# A nanobody against a phosphate ABC transporter substrate-binding protein

The target was the substrate-binding protein of a phosphate ABC transporter from Gammaproteobacteria, or possibly one domain of it. The site was largely helical, comprising the target's C-terminal helix, a second helix and nearby loops.

Target sequence: MSTISFSIAPDIAPQRLPGWYIFATWLSKQINTPITTTDFSSFEKQKQALLDGKIDFLYANPYDAGWLVREQKFIALAQPTSDVAEVTVVAKVGGAITAVVDIPKGVNVAAADNADLRMLGAILLEPANLTKDDFTFVDVSNHILAIKALLSGKADIAMIPTKIFNGLSKTIANDLNPLVSTQARDIESVAHCFVLSPQMAEFAEPIKQVLKEMKNLPNGQSILDDIGVTDWKILENKDEIAFMIDLIYALQV

Starting nanobody (VHH): QVQLQESGGGLVQAGGSLRLSCAGSGRMLENNKAAWFRQAPGKEREFVSSIQWEGGQTVYRDSVKGRFTIARDNAANAVYLQMNSLKPEDTAVYYCAAVILSDFRFYWGQGTQVTVSS

Folding the sequences together gives this model.
């Protein structure tokens, strides 16, 4: 009897963990297969568990998804559909920061607590030689509050979806200086990704089918709300994330 | 626009060495990293190594650590890959790559063939 060992990336917000445990139990019933779930406090501990063969199924950060798919032959199953597919980094007009290369270490960054938004925004800071340890997120509950935190001086820059930035009134937009944006189509595939060990390949299509129908299945929408995901984009093959993987490898620290 | 041109590939016996070069336009330095990727026939393109232009920090895929060395020459706008102790499984087309985030694009060279005979 096969049991699937499941985990989620450590950059997923801790308050989402209960929803992810419910997801795993729910999925186990949908595919009629036992799923055990383990969370890890660090990427280093989770990577060691992956190398030890102790994780079969992972909701992976893009950096781990790249390595697992390209080097360990893991199967890419799905990514979240998201209103944050494109990100714009903004500063306040009239301040000291006028280009991404001018962003100093130690800045406060306003961004809603969405792992994909924050990860995409952090990638855009590469020209400033900033890593995740070089700045601090200011907690905000939505994208409009990120803009307010920037304009009030609680943050030095903000990361918001490009769709939100493009939809701002002229009055608000005139106070903002967009430093860099992910406007190219290729970036829209840079997100956390479900990946599955090749040893569990028989479960790839059942899991994809359940994810595809999730919002229409009993309790599916409630679980999506709990984990902060709108819906899933099912991946037919790894070529759909090839740009993400090449990008992550080229930019790795 | 960024243009990249690799050179230095060829045929070599197992245990041998090759040095690849990548000459690029001045815009390569606009973003802080350059990389080597490789692709064997019928296989996926895979990461080999990267180097940070500022600071010189390097990353290697595990299978090439200790055998390959990446280096840069910022003044010449060039990146190099020294490949020692070559194995038949290193046979591939090797590509130089740069990401220019202001363009939000990858730029790739044309590739150079490396063939390692046993």
């Amino acid at each position: 009897m096969s049991t699937i060992s499941f985990s989620i990336a450590p950059d997923i917000a801790p308050q989402r963990l209960p929803g992810w445990y419910i997801f795993a139990t729910w999925l186990s019933k949908q595919i009629n297969t036992p799923i055990t779930t383990t969370d890890f406090s660090s990427f280093e501990k989770q990577k060691q568990a992956l190398l030890d063969g102790k994780i079969d199924f992972l909701y992976a950060n893009p950096y781990d998804a790249g390595w697992l798919v390209r080097e360990q032959k893991f199967i890419a199953l799905a990514q979240p559909t998201s209103d944050v597919a494109e990100v714009t980094v903004v500063a306040k007009v009239g301040g000291a920061i006028t280009a991404v290369v001018d962003i100093p270490k130690g800045v406060n960054v306003a961004a809603a607590d969405n792992a994909d938004l924050r990860m995409l925004g952090a990638i855009l800071l590469e020209p400033a030689n900033l890593t995740k340890d070089d700045f601090t997120f200011v907690d905000v509950s939505n994208h409009i509050l990120a803009i307010k935190a920037l304009l009030s001086g609680k943050a030095d820059i903000a990361m918001i979806p490009t769709k939100i930035f493009n939809g701002l009134s002229k009055t608000i937009a005139n106070d903002l200086n967009p430093l860099v944006s992910t406007q190219a189509r290729d970036i829209e595939s840079v997100a956390h990704c479900f990946v599955l060990s090749p040893q569990m390949a028989e479960f790839a299509e059942p899991i994809k089918q359940v994810l595809k129908e999730m919002k229409n299945l009993p309790n599916g929408q409630s679980i999506l709300d709990d984990i902060g995901v709108t819906d899933w984009k099912i991946l037919e093959n790894k070529d759909e994330i090839a740009f993400m993987i090449d990008l992550i490898y080229a930019l790795q620290v | 626009q960024v243009q990249l041109q690799e050179s230095g590939g060829g045929l070599v016996q197992a245990g041998g060495s090759l040095r690849l070069s990548c000459a690029g336009s001045g815009r390569m330095l606009e973003n802080n990293k350059a990389a080597w990727f490789r692709q064997a026939p019928g296989k996926e393109r895979e990461f080999v190594s990267s180097i940070q232009w500022e600071g010189g920090q390097t990353v290697y895929r595990d299978s090439v650590k200790g055998r390959f060395t990446i280096a840069r020459d910022n003044a010449a706008n060039a990146v190099y890959l020294q490949m020692n102790s070559l194995k038949p499984e290193d046979t591939a087309v090797y590509y130089c790559a740069a990401v220019i985030l202001s363009d939000f694009r990858f730029y790739w060279g044309q590739g150079t063939q490396v063939t390692v005979s046993s």

Residues are numbered sequentially along each chain, without an antibody numbering scheme. All structures and binding effects were computed, and none was tested experimentally. Each mutant was compared with the baseline, the best design up to that point.

## The face opposite the C-terminal helix

F106Y added a hydroxyl to the binder's CDR3 residue Phe106, which lay against target Phe243, Asp246, Leu247 and Ala250. The result was a large predicted loss. No reliable complex emerged, perhaps because this mostly nonpolar patch had little room for a longer, polar-tipped ring.

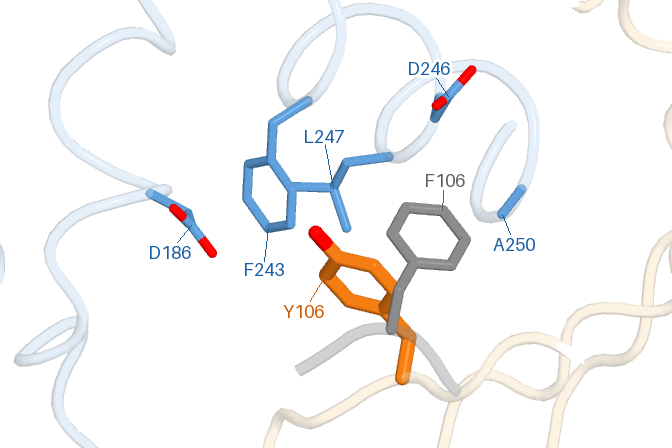
F106Y overlaid on the baseline pose near target Phe243, Asp246, Leu247 and Ala250, with the old side chain gray, the new one orange and target residues blue. These views use one predicted model apiece and draw its polar contacts as dashes; a bond that most other predictions lack is treated as absent in the text.

K33G removed a CDR1 side chain that rested on target Leu251 and hydrogen-bonded to the backbone of Leu251 and Gln252. Predicted affinity decreased sharply, and the binder's placement became uncertain. Lysine's positive charge probably suited the exposed carbonyls at the helix end, which glycine could not reach.

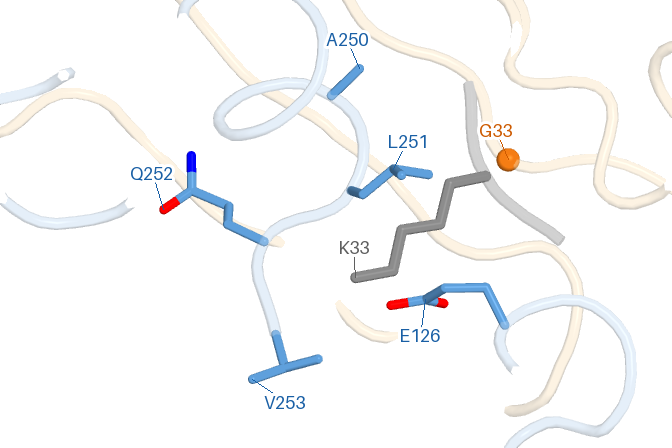
K33G overlaid on the baseline pose, with target Glu126, Leu251 and Gln252.

N31F/N32V/V99G altered CDR1 and CDR3. The binder's Asn31 had grazed target Pro127, Asn32 had no lasting contact, and Val99 had brushed target Leu247 and Ala250. By the model, this mutant was far less likely to bind. It had no dependable pose, and the sparse original contacts did not explain the loss.

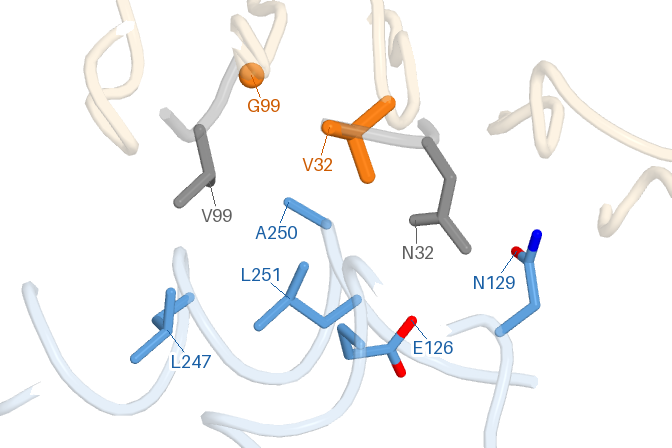
N32V and V99G overlaid on the baseline pose, near target Glu126, Asn129, Leu247 and Ala250.

A35Q/S50Y enlarged the binder's Ala35 in CDR1 and Ser50 in CDR2, both in slight contact with target Ala250. The modelled interaction got much weaker, with no well-defined complex. Either larger side chain may have crowded the helix.

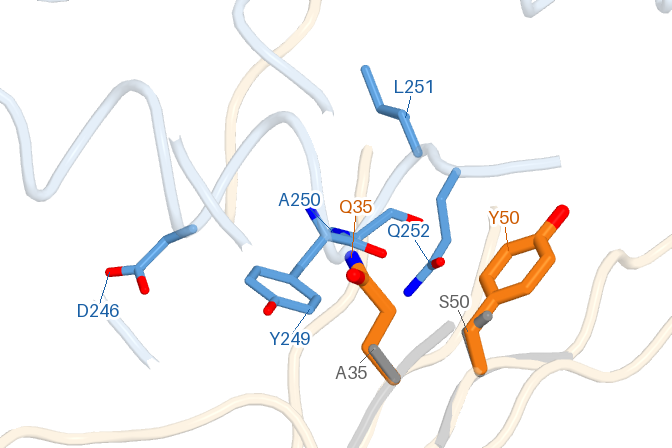
S50Y and A35Q overlaid on the baseline pose, beside target Tyr249, Ala250 and Leu251.

A35V/V59I/F106T changed the binder's Ala35 near target Ala250, Val59 against target Gln252, and Phe106 on the helix. The combination was predicted to diminish binding greatly and yielded no trustworthy pose. Threonine may have been too short and polar for the patch, although the other mutations could equally have been responsible.

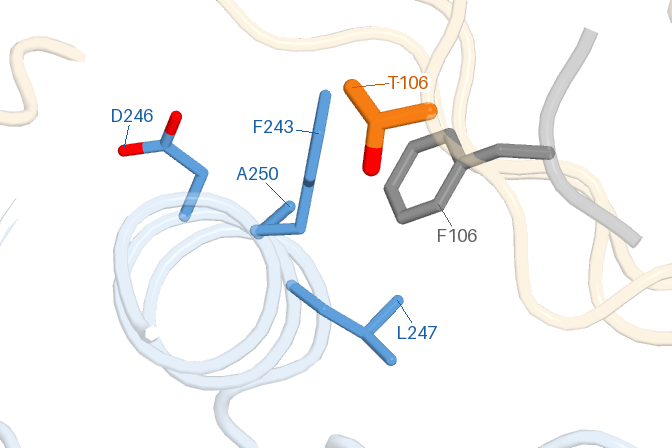
F106T with target Phe243, Asp246, Leu247 and Ala250.

F106L put an aliphatic side chain where the binder's ring had met target Phe243, Asp246, Leu247 and Ala250. Predicted affinity increased greatly, and this mutant became the baseline. Leu106 packed against only Asp246 and Leu247, so the gain did not come from wider contact. Leucine plausibly fitted the helix more easily than a rigid ring while staying nonpolar.

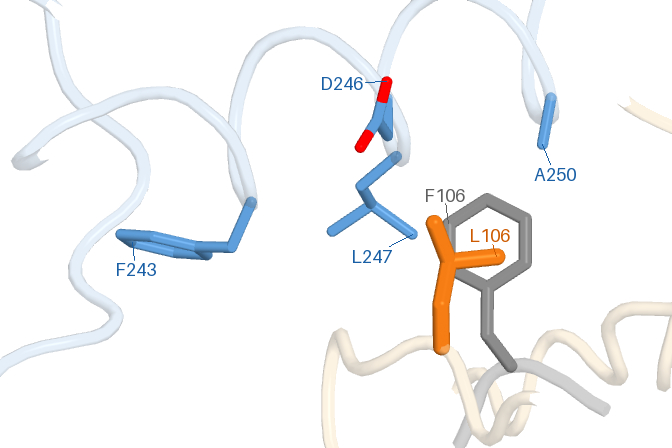
F106L with target Phe243, Asp246, Leu247 and Ala250.

V99D introduced a charge at the binder's Val99, which lightly touched target Leu247, Ala250 and Leu251. A large predicted loss followed, and the docking became unreliable. Burying a carboxylate among these nonpolar residues was probably costly.

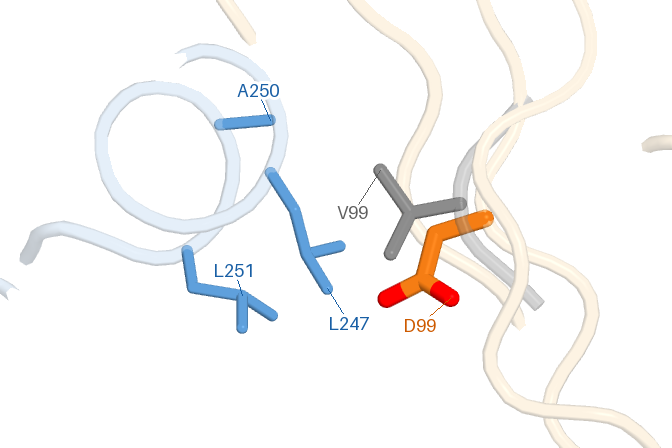
V99D overlaid on the baseline pose, facing target Leu247, Ala250 and Leu251.

A35G deleted the methyl group of the binder's Ala35, which just reached target Ala250. The model made binding much less likely and gave no convincing pose. So small a contact hardly explained this, but glycine may have loosened the nanobody's own strand.

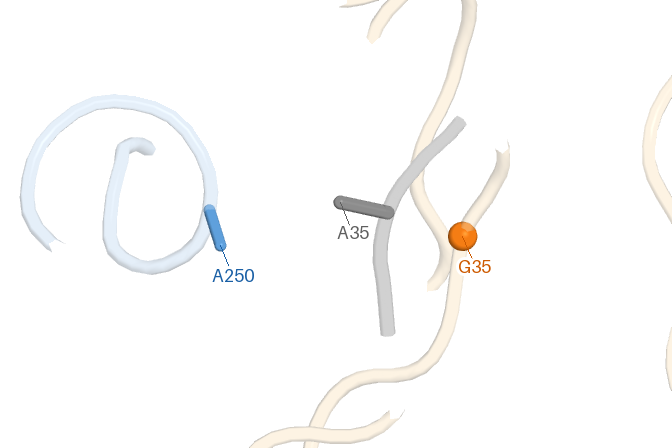
A35G beside target Ala250.

K33D/R105K changed two basic residues of the binder. In this baseline, Lys33 formed a salt bridge with target Glu126 and a hydrogen bond to the Leu251 backbone, while Arg105 sat near the like-charged target Arg185. The modelled interaction weakened severely, leaving the pose unresolved. R105K preserved its charge, so repulsion between Asp33 and Glu126 was the likelier cause, consistent with K33G.

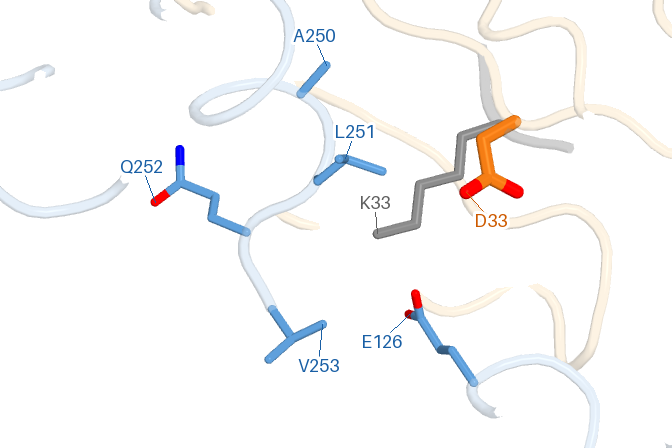
K33D overlaid on the baseline pose, with target Glu126, Leu251 and Gln252.

## The CDR3 tip

S102R/D103R/F104L rewrote three consecutive binder positions. Ser102 had made a backbone-to-backbone hydrogen bond with target Gln183, Asp103 had skimmed that residue, and Phe104 had covered target Leu120, Ile123, Leu124 and Thr182. This was predicted to boost binding, and all three mutations were carried forward.

Arg102 kept the backbone bond, lay against target Val180 and hydrogen-bonded to the Ser181 backbone. Arg103 hydrogen-bonded to Gln183, and Leu104 packed against Leu120 and Ile123. Elsewhere, the binder's Lys33 gained a hydrogen bond to the target's Ala250 backbone, and its Gln52 gained packing and a backbone hydrogen bond at target Glu126. The long arginines and smaller leucine may have seated the loop better, but no mutation could be credited alone.

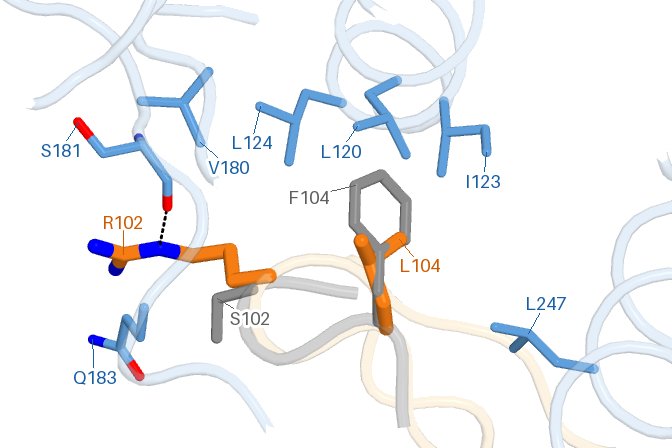
F104L and S102R with target Leu120, Ile123, Val180, Ser181 and Gln183.

## CDR2 and the contacts around it

Q52N shortened the binder's Gln52, which lay against target Glu126 and hydrogen-bonded to its backbone and to Asn129. Predicted affinity was essentially unchanged, so the baseline stayed. Asn52 had no persistent contact, and the binder's Arg102 and Leu104 lost their packing on target Val180 and Ile123, respectively. These contacts apparently contributed little overall.

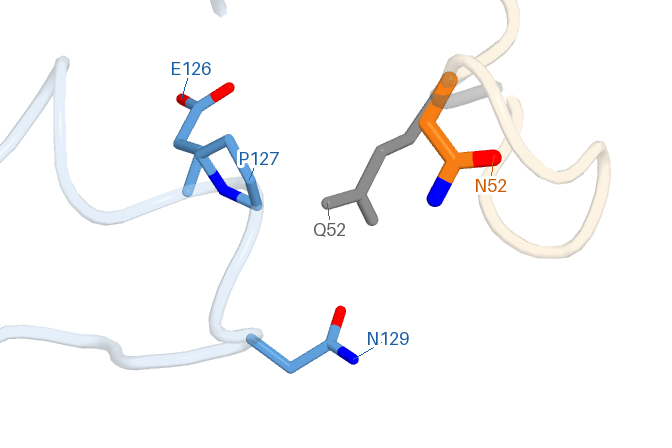
Q52N near target Glu126, Pro127 and Asn129.

V59S/V99M replaced two binder valines, Val59 against target Gln252 and Val253, and Val99 against target Leu251. Binding became far less likely, by the model. Ser59 retained only Val253, Met99 spread across Leu247, Ala250 and Leu251, and the binder's Gln52 lost its hold on Glu126. Methionine may have crowded the helix despite touching more of it, or serine may have given up useful nonpolar packing.

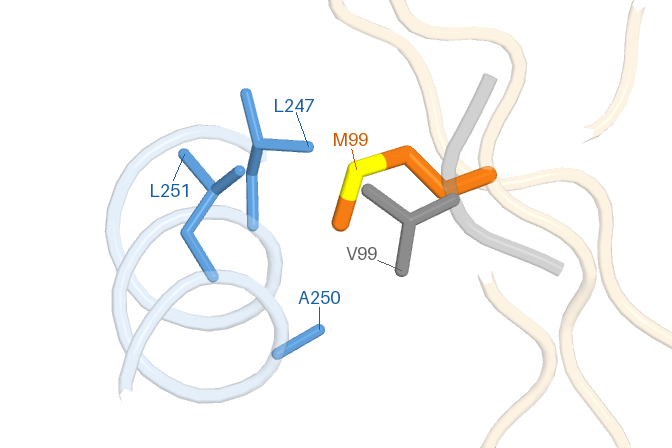
V99M with target Leu247, Ala250 and Leu251.

E54D/G56S altered the binder's Glu54 and Gly56 in CDR2, neither of which touched the target consistently. The pair brought a predicted gain and entered the baseline. Asp54 still made no steady contact, whereas Ser56 hydrogen-bonded to target Asn129.

The binder's Phe37, Phe47 and Trp53 gained packing on target Tyr249, Gln252 and Val101, respectively. Meanwhile, its Lys33 lost the bond to Ala250, Gln52 its packing on Glu126, and Arg102 its packing on Val180. The new hydroxyl or a slight reseating of the binder could have helped, but the two mutations were not separated.

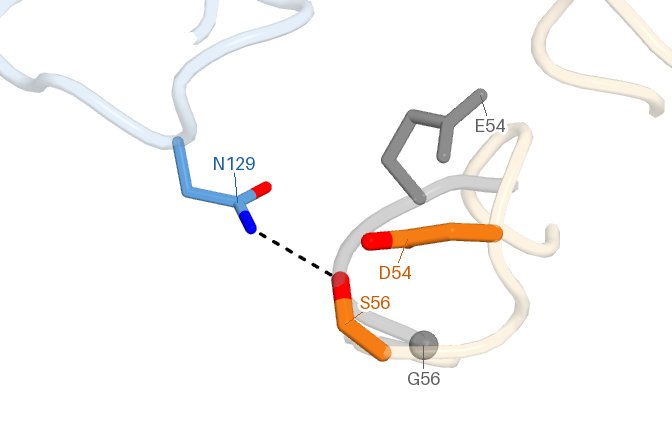
G56S and E54D with target Asn129.

Q57T/R103H changed the binder's Gln57, which grazed target Asn129 and Val253, and Arg103, by then only brushing target Gln183. The modelled interaction held about level, and the mutant was not kept. Thr57 lightly touched Asn129, His103 packed against and hydrogen-bonded to target Arg185, and the binder's Arg105 gained a salt bridge with target Asp186. Such peripheral polar contacts may have merely replaced interactions with water.

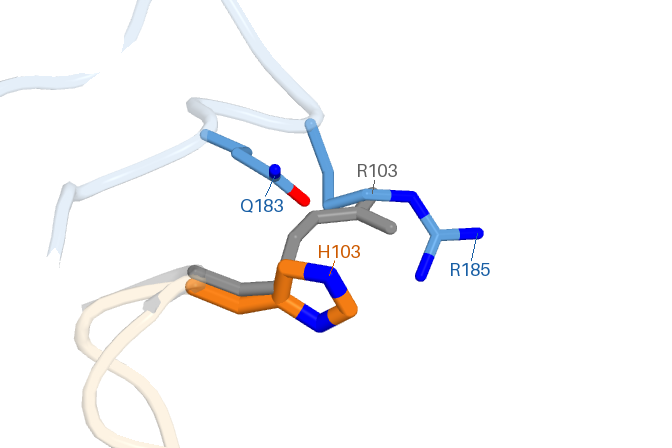
R103H with target Gln183 and Arg185.

## The whole interface

The best design combined F106L, S102R/D103R/F104L and E54D/G56S. It was predicted to bind far better than the starting nanobody, with a confidently modelled interface.

Final sequence: QVQLQESGGGLVQAGGSLRLSCAGSGRMLENNKAAWFRQAPGKEREFVSSIQWDGSQTVYRDSVKGRFTIARDNAANAVYLQMNSLKPEDTAVYYCAAVILRRLRLYWGQGTQVTVSS

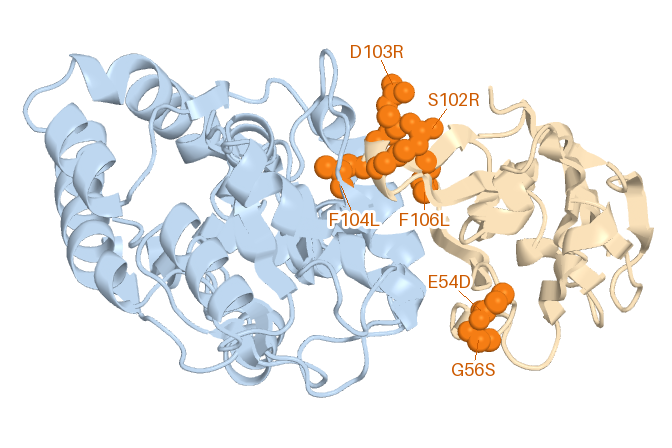
The final complex, with the target pale blue, the binder pale orange and side chains that differ from the start as orange spheres.

The predictions favored compact nonpolar side chains against the target's C-terminal helix, with leucine at binder position 106, alanine at 35 and valine at 99. They also favored Lys33, whose positive charge ended up paired with target Glu126. The binder's framework, never mutated, supplied Phe37, Phe47 and Trp108 against that helix, and salt bridges from Glu44 to target Arg70 and Lys238 and from Arg45 to target Asp246.

In the favored CDR3, binder Leu101 and Leu104 covered nonpolar surface around target Leu120, Leu124 and Pro127, while Arg102 hydrogen-bonded to Gln183. In CDR2, binder Trp53 met target Val101 and Pro127, Val59 met Gln252 and Val253, and the small, polar Ser56 reached Asn129. Binder positions 52, 57 and 103 tolerated the polar replacements tried.

The predictions argued against tyrosine at binder position 106, glycine at 33 or 35, and aspartate at 99. On weaker evidence from combined mutations, they also disfavored an acid at 33 and added bulk at 35, 50 or 99, close to the target's helix.